Side-chain changes in a minibinder modelled against an RNA polymerase sigma-70 factor

Target sequence (sigma-70 factor, possibly a single domain): MHRIPVLDEKLLLKQTAEGDERAFEQLFRAYHQELGAYVLRVTKSVALAEEVVQEVFIKIWTKRTQLQEVNNFRSYLFIASRNHTYNVLRQQAREAMKQQTWASDTAQGSDHAAGEDMERYYTLIEEAVKKLPPQQQKVWLLSRREGLKHEEIASRLLLSRETVKRHISLAIGAITRYVQAHAGKMIPVFVILFEDLKK

Starting binder sequence: RRRFRLYLRQMILLREFFRRYERGDITREEFIREIEELYGRLPRRSEREELRRAFKKSPESLYRFIKRYLFRRFLRRR

Computed backbone of the complex, before any changes:
């Protein structure tokens, strides 16, 4: 069994719709970091980006039989993430208004802590990209900056589509590991908070 | 492989407990108890205060806090 399987998106969608958790994991691994980075860039909030990624993928799994009708999973995924992001932002605005009550029409100026955390995580992602092996870096930037599909990246770089998919998967893993390691002071504390010793 | 399955099942259960709370099928205290049973021993005192602050703010804040915790735990490679 390959560690980095060939990503056949239509097959994975069909298998996921049928309840195949391994197929779903492959879809998750292929997209979760890119989705998180997108939400982080839009909202400038790491906490919100993590929430959106989790909720969107859990919703997809819950309604997995609908995946048989999906022609473009990436588009489906990013539309769902945008819709959920708006819902969360709207809910946060409602909660802020209830707590501030009378005086506050300045809610826009009161998200200092969220803005600072977000900028640090965004900086860490950029640092991680700079440390990627050259081929992975090129593939990542073409995907992210120019929005090229895997086939277009493959054509541009004279690589197979499967090689491009592998490079993106490796880049996602490396970026994730780098960010977790360098922002880990907060993350290890949270993990210790919820260590499950009995299950 | 097993880590993803475990993470997925934990998230589904957490979501179900929270929805039961939202519908009024379980109380706030029952929701908290189910979360504690799902995760085992509570962390150190200072870390419990962060958890307690999320709990005092709202069940929605606690739910979001625990989702982030599970996600970060799943992503950790050590």
């Amino acid at each position: 069994m390959h560690r980095i399987p060939v990503l056949d998106e239509k097959l994975l969608l069909k298998q996921t719709a049928e309840g195949d958790e391994r197929a779903f994991e492959q879809l998750f691994r292929a997209y979760h970091q890119e989705l998180g980075a997108y939400v982080l860039r839009v909202t400038k909030s790491v906490a919100l980006a993590e929430e959106v990624v989790q909720e969107v993928f859990i919703k997809i799994w819950t309604k997995r039989t609908q995946l048989q009708e999906v022609n473009n999973f990436r588009s489906y995924l990013f539309i769902a993430s945008r819709n959920h992001t708006y819902n969360v932002l709207r809910q946060q605005a409602r909660e802020a208004m209830k707590q501030q009550t009378w005086a506050s029409d300045t809610a826009q100026g009161s998200d200092h802590a969220a803005g600072e955390d977000m900028e640090r995580y965004y900086t860490l992602i950029e640092e991680a990209v700079k440390k990627l092996p050259p081929q992975q870096q090129k593939v990542w930037l073409l995907s992210r900056r120019e929005g090229l599909k895997h086939e277009e990246i493959a054509s541009r770089l004279l690589l197979s589509r499967e090689t491009v998919k592998r490079h993106i998967s490796l880049a996602i893993g490396a970026i994730t590991r780098y960010v977790q390691a360098h922002a880990g002071k907060m993350i290890p504390v949270f993990v210790i908070l919820f260590e499950d010793l009995k299950k | 492989r097993r880590r993803f399955r475990l993470y997925l099942r934990q998230m589904i259960l957490l979501r179900e407990f929270f929805r039961r709370y939202e519908r009024g099928d379980i109380t706030r205290e029952e929701f908290i108890r189910e979360i504690e049973e799902l995760y085992g021993r509570l962390p150190r005192r200072s870390e419990r205060e962060e958890l307690r602050r999320a709990f005092k703010k709202s069940p929605e804040s606690l739910y979001r806090f625990i989702k982030r915790y599970l996600f970060r735990r799943f992503l950790r490679r050590r």

The site is a helical surface of the target, with a hydrophobic patch (Phe24, Phe28, Ile58, Trp61) beside a polar, largely acidic stretch (Glu50, Glu51, Gln54, Glu55). In the starting design, Phe4, Leu8 and Met11 of binder helix 1 cover the patch, while helix 4 runs along the acidic stretch and also reaches the target's Phe28. All structures and binding effects described here are computed, not measured.

Each variant is built on, and compared with, the working design, the best obtained up to that point. Changed residues always belong to the binder, and the partners they contact belong to the target.

1. Tryptophan in place of Tyr7, in helix 1, is predicted to be beneficial. The tyrosine hydrogen-bonds to Gln54, whereas the larger indole lies against Phe28, Gln54 and Ile58, plausibly burying more nonpolar surface. The binder also shifts and gains contacts outside the site, with the target's Trp102, Pro188 and Glu195, so the benefit may not be wholly local. This variant becomes the working design.

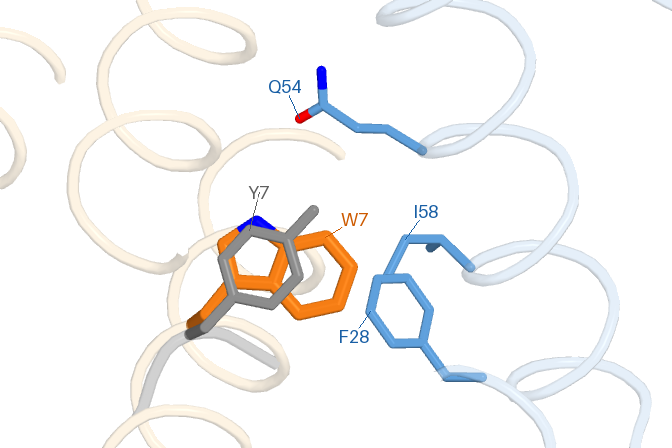
Tryptophan (orange, new) in place of Tyr7 (gray, old), with target residues Phe28, Gln54 and Ile58 in blue. Only one of the repeated predictions is pictured each time, with dashes for its possible hydrogen bonds; the text follows the consensus of the predictions, so the two can differ.

2. With arginine in place of Phe4 and tryptophan in place of Met11, predicted affinity is much lower. No reliable binding mode emerges. In the working design, Phe4 rests on Phe24, Glu25 and Phe28, and Met11 on Gln54 and Ile58. Arginine would bring charge into an aromatic cluster, and tryptophan may be too bulky for the space a flexible methionine fills. Either could be responsible, and neither is kept.

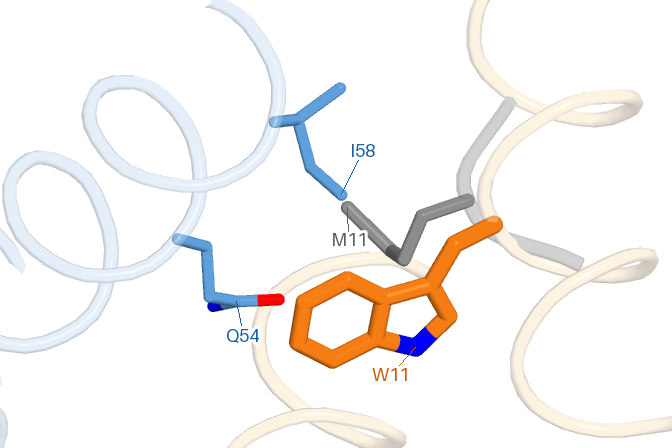
Tryptophan in place of Met11, with target Gln54 and Ile58.

3. Leucine in place of both Phe71 and Phe74, in helix 4, is predicted to be neutral. Leu71 still touches Glu50 and Gln54 but no longer reaches Phe28, while Leu74 preserves its predecessor's contact with that ring. Smaller hydrophobic side chains thus appear tolerated here, without advantage. The working design is unchanged.

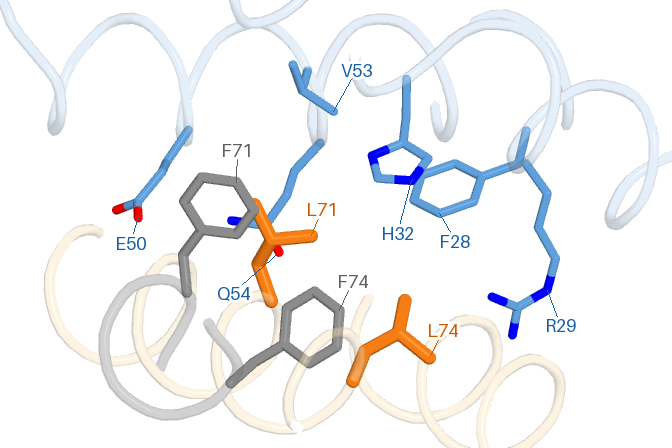
Leucine in place of Phe71 and Phe74, near target Phe28, Glu50 and Gln54.

4. Serine in place of Arg1, together with tryptophan in place of Phe71, is computed to be favorable. The N-terminal arginine sits near the like charge of the target's Arg22. Serine removes that potential repulsion and hydrogen-bonds to Glu25 through both backbone and side chain. Trp71 retains the contacts with Phe28, Glu50 and Gln54 and extends to Val53. Both changes make chemical sense, but their contributions cannot be separated. Both enter the working design.

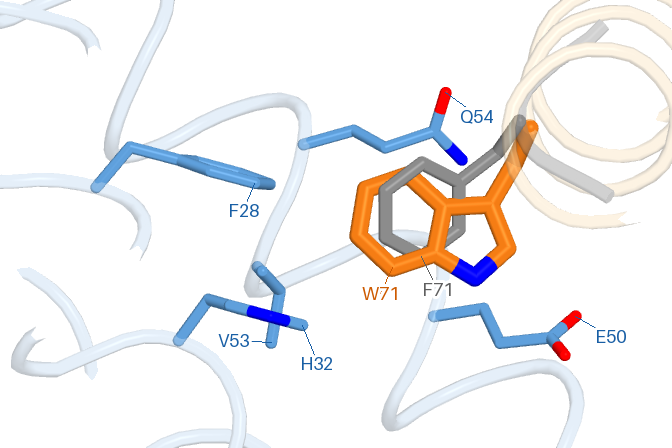
Tryptophan in place of Phe71, with target Phe28, Glu50, Val53 and Gln54.

5. Lysine in place of Glu60 and tyrosine in place of Phe74 leave predicted affinity about the same. Residue 60, in helix 4, only grazes Glu95 with either charge, which may explain why the reversal achieves little. Tyr74 gives up the packing against Phe28 and merely brushes Arg29, suggesting that this position contributes little. The pair is not carried forward.

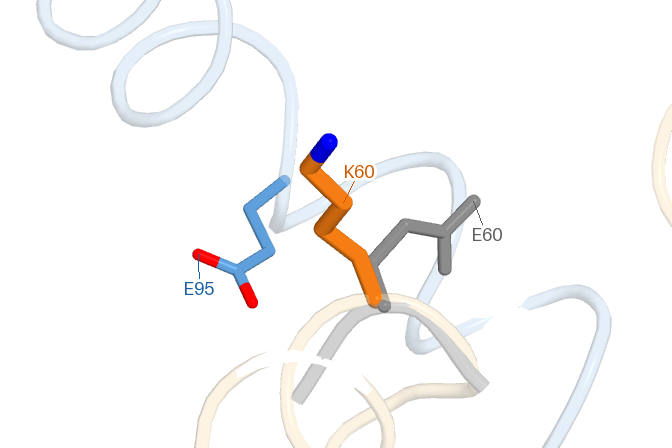
Lysine in place of Glu60, beside target Glu95.

6. Glutamate in place of Leu8, asparagine in place of Arg64 and isoleucine in place of Phe74 are together predicted to be strongly deleterious. The binder cannot be placed with confidence. Leu8 normally sits against Glu21, Phe24 and Trp61, where a carboxylate would face both aromatic rings and a like charge. The variant also removes Arg64, which contacts Glu51 and forms a salt bridge with Glu95, and replaces the ring that meets Phe28. Glu8 is a likely cause, although it is not tested alone. All three changes are discarded.

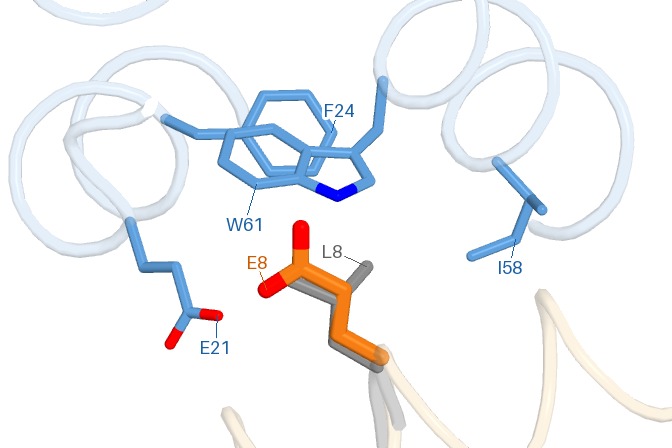
Glutamate in place of Leu8, with target Glu21, Phe24, Ile58 and Trp61.

7. With tyrosine in place of Arg15 and leucine in place of Lys67, predicted affinity is higher. The old residues form salt bridges, Arg15 with Glu55 and Lys67 with Glu51 and Glu55. Tyr15 instead lies on Ile58 and Thr62, and Leu67 fits against Glu51, Gln54 and Glu55 while keeping the backbone hydrogen bond to Gln54. As the binder shifts, its Arg68 pairs with Glu51 and its Trp71 hydrogen-bonds to Glu50, though Trp7 and Trp71 both leave the target's Phe28. Close packing may be worth more here than the lost ion pairs, which pay a desolvation cost. The two changes join the working design.

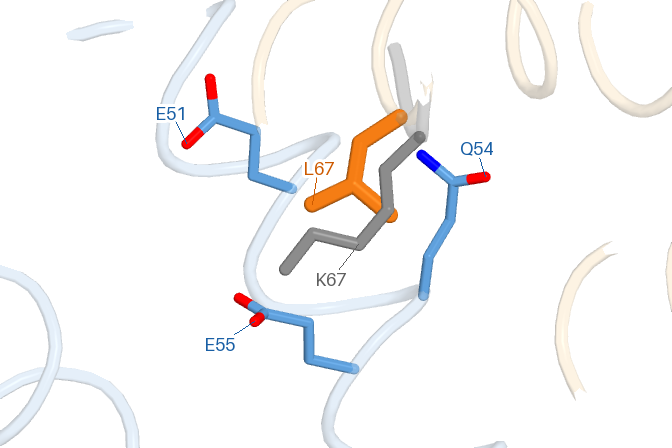
Leucine in place of Lys67, with target Glu51, Gln54 and Glu55.

8. Glutamate in place of Leu8, leucine in place of Arg9 and glutamine in place of Leu75 are computed to be highly unfavorable. The modelled complex loses any well-defined arrangement. Beyond putting charge against the hydrophobic patch, the changes remove the salt bridge from Arg9 to Glu21 and make polar a side chain that rests on Phe28 and Gln54. The parallel with variant 6 strengthens the case against Glu8 without proving it. The working design stands.

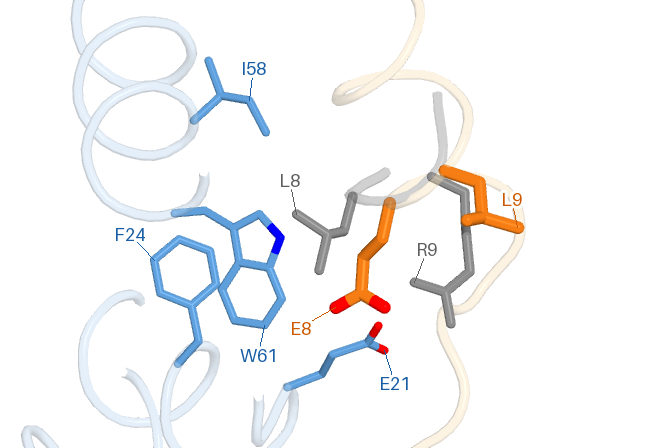
Leucine in place of Arg9 and glutamate in place of Leu8, with target Glu21, Phe24 and Trp61.

9. Leucine in place of Ile12, combined with phenylalanine in place of Glu60, has no clear effect on predicted affinity. Leu12 keeps the contact with Trp61 and adds Ile58. Phe60 removes a like-charge approach to Glu95 and lies along Gln91, Gln92 and Glu95, and the binder shifts. The contacts do not explain why these apparent gains bring no benefit. Neither change is retained.

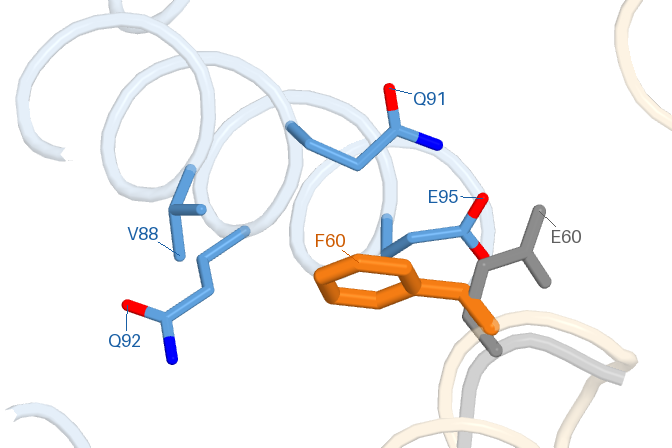
Phenylalanine in place of Glu60, with target Gln91, Gln92 and Glu95.

10. Arginine in place of Lys57, alanine in place of Leu62 and proline in place of Arg77 are jointly predicted to be beneficial. None of these positions, in helix 3, helix 4 and the C-terminal tail respectively, makes a persistent contact before or after. The binder shifts, with its Arg68 gaining packing against Glu51 and its Leu67 losing packing against Gln54. An indirect effect on the binder's shape is possible, but the contacts offer no clear explanation. All three pass into the working design.

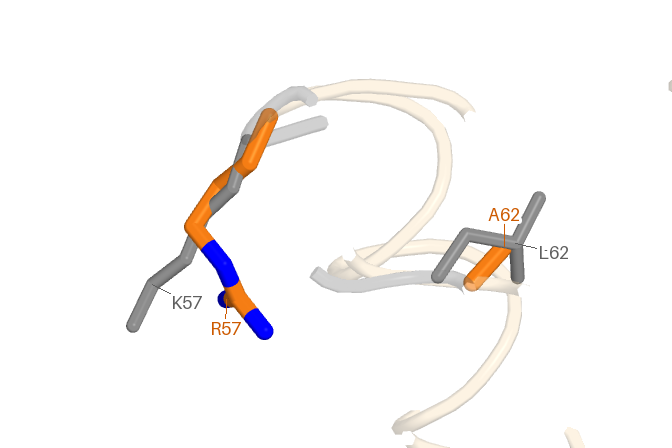
Arginine in place of Lys57 and alanine in place of Leu62, with no target residue close enough to be drawn.

11. Predicted affinity is far lower with threonine in place of Arg64 and tyrosine in place of Leu67. The short threonine scarcely reaches Glu51, on which the arginine rests. Tyr67 hydrogen-bonds to Glu51 and packs with it and Gln54, but loses the contact with Glu55. Elsewhere, the binder's Met11 and Leu75 both come away from Gln54. The larger ring may disturb the fit, or the loss of positive charge beside an acidic surface may matter more. The variant is set aside.

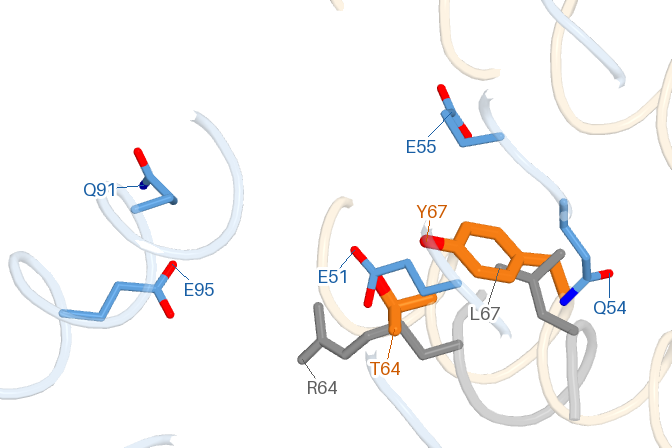
Tyrosine in place of Leu67 and threonine in place of Arg64, with target Glu51, Gln54 and Glu55.

12. Methionine in place of Tyr15, leucine in place of Tyr63 and glycine in place of Arg68 are computed to be unfavorable. Each removes an interaction. Met15 holds Ile58 but not Thr62, Leu63 lacks the hydroxyl that bonds to Glu55, and Gly68 forfeits both the contact with Ala47 and the salt bridge to Glu51. Glycine may also destabilize helix 4. The cost cannot be apportioned, and the working design keeps all three residues.

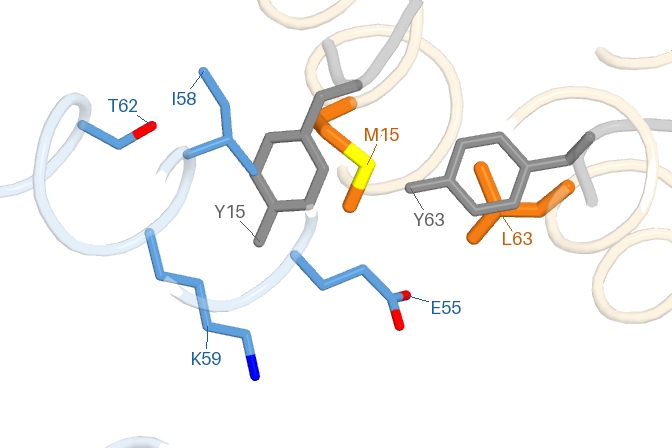
Methionine in place of Tyr15 and leucine in place of Tyr63, with target Glu55, Ile58 and Thr62.

13. Serine in place of Arg44, with phenylalanine in place of Glu60, is predicted to be neutral. Loop position 44 has no lasting contact in either form. Glu60 now has none either, whereas Phe60 reaches Gln91 and Glu95. As in variant 9, extra contact with this peripheral, polar surface seems to count for little. These changes are not adopted.

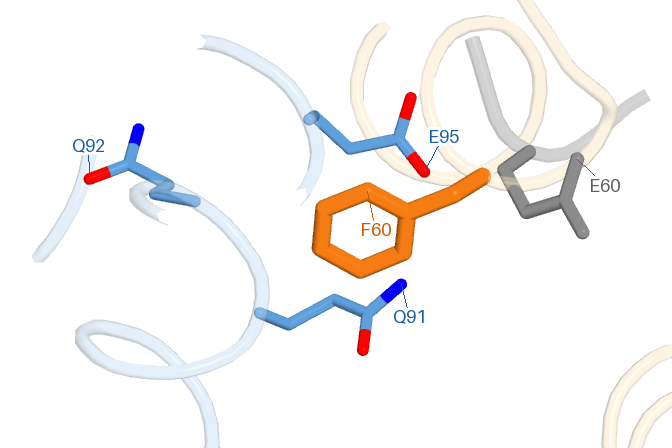
Phenylalanine in place of Glu60, near target Gln91, Gln92 and Glu95.

14. Isoleucine in place of Met11 and glutamate in place of Leu67 are predicted to be severely deleterious. No dependable complex is obtained. Glu67 would put a negative charge between Glu51 and Glu55, so repulsion is a reasonable inference. The shorter, β-branched isoleucine may also fail to span Gln54 and Ile58 as methionine does. Both changes are dropped.

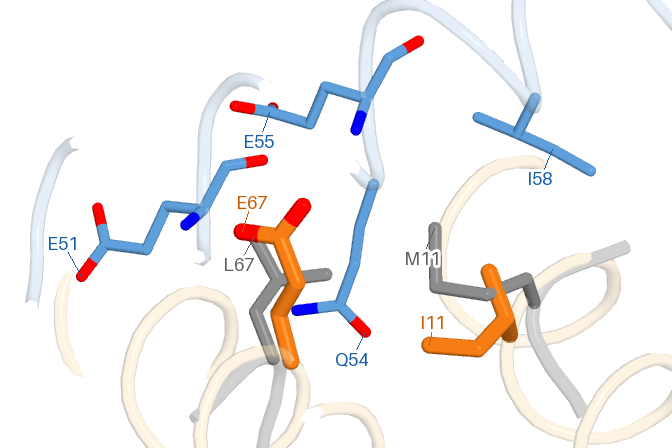
Glutamate in place of Leu67 and isoleucine in place of Met11, with target Glu51, Gln54, Glu55 and Ile58.

15. With asparagine in place of Phe4, methionine in place of Arg64 and phenylalanine in place of Leu67, predicted affinity is sharply lower. The binder's placement becomes uncertain. Asparagine is too small and polar to be a likely substitute for the ring against Phe24 and Phe28. As in variant 11, the charge near Glu51 is removed while an aromatic residue enters position 67, so these effects remain confounded. The working design stays as it is.

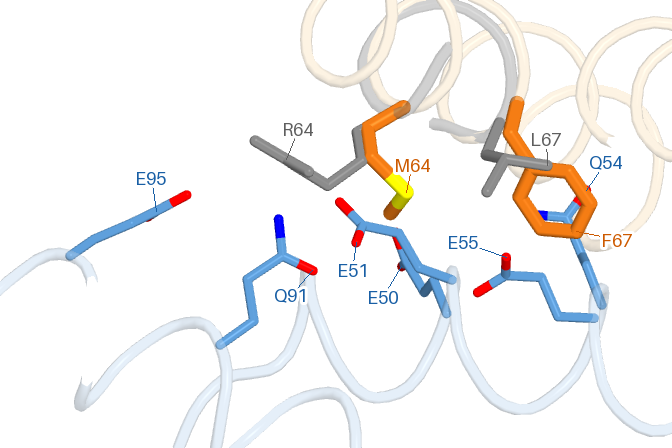
Phenylalanine in place of Leu67 and methionine in place of Arg64, with target Glu51, Gln54 and Glu55.

The best design overall is variant 10, which accumulates the changes of variants 1, 4, 7 and 10. Its predicted affinity is far higher than that of the starting design, and its interface is modelled with confidence.

Final binder sequence: SRRFRLWLRQMILLYEFFRRYERGDITREEFIREIEELYGRLPRRSEREELRRAFKRSPESAYRFILRYLWRRFLRPR

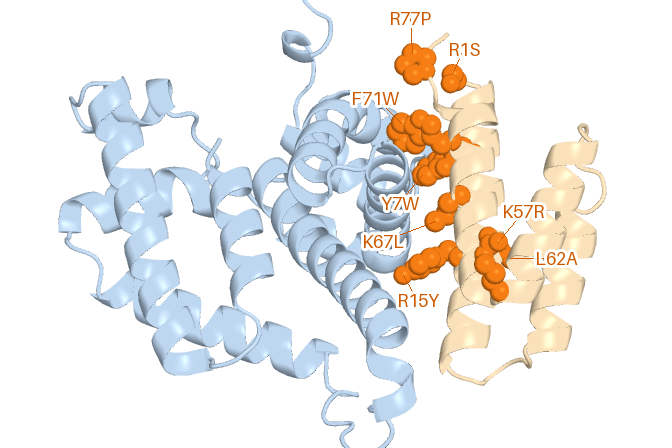
The final complex, with the target in pale blue, the binder in pale orange and side chains that differ from the start as orange spheres.

Against this target, the predictions favor a hydrophobic face on binder helix 1. Phe4 and Leu8 cover the target's Phe24, Phe28 and Trp61, supported by Ile12 (or leucine), while flexible Met11 and aromatic Tyr15 meet Ile58. Tryptophan at position 7, which ends up against Gln54, is the only change whose predicted benefit is isolated. At the edge of this face, Ser1 and Arg9 supply polar partners for the target's Glu25 and Glu21.

On binder helix 4, the predictions favor close packing flanked by positive charge. Leu67 and Trp71 fit against the acidic stretch, Arg64 and Arg68 meet Glu51, Tyr63 donates a hydrogen bond to Glu55, and Leu75 covers Phe28. Positions 60 and 74 appear tolerant, and the role of Arg57, Ala62 and Pro77 is unexplained.

The changes to avoid are polar or charged residues at binder positions 4 and 8, bulky or β-branched replacements for Met11, acidic or aromatic residues at 67, and loss of Arg64. Each occurs only alongside other changes, so these cautions rest on the combinations that the predictions disfavor.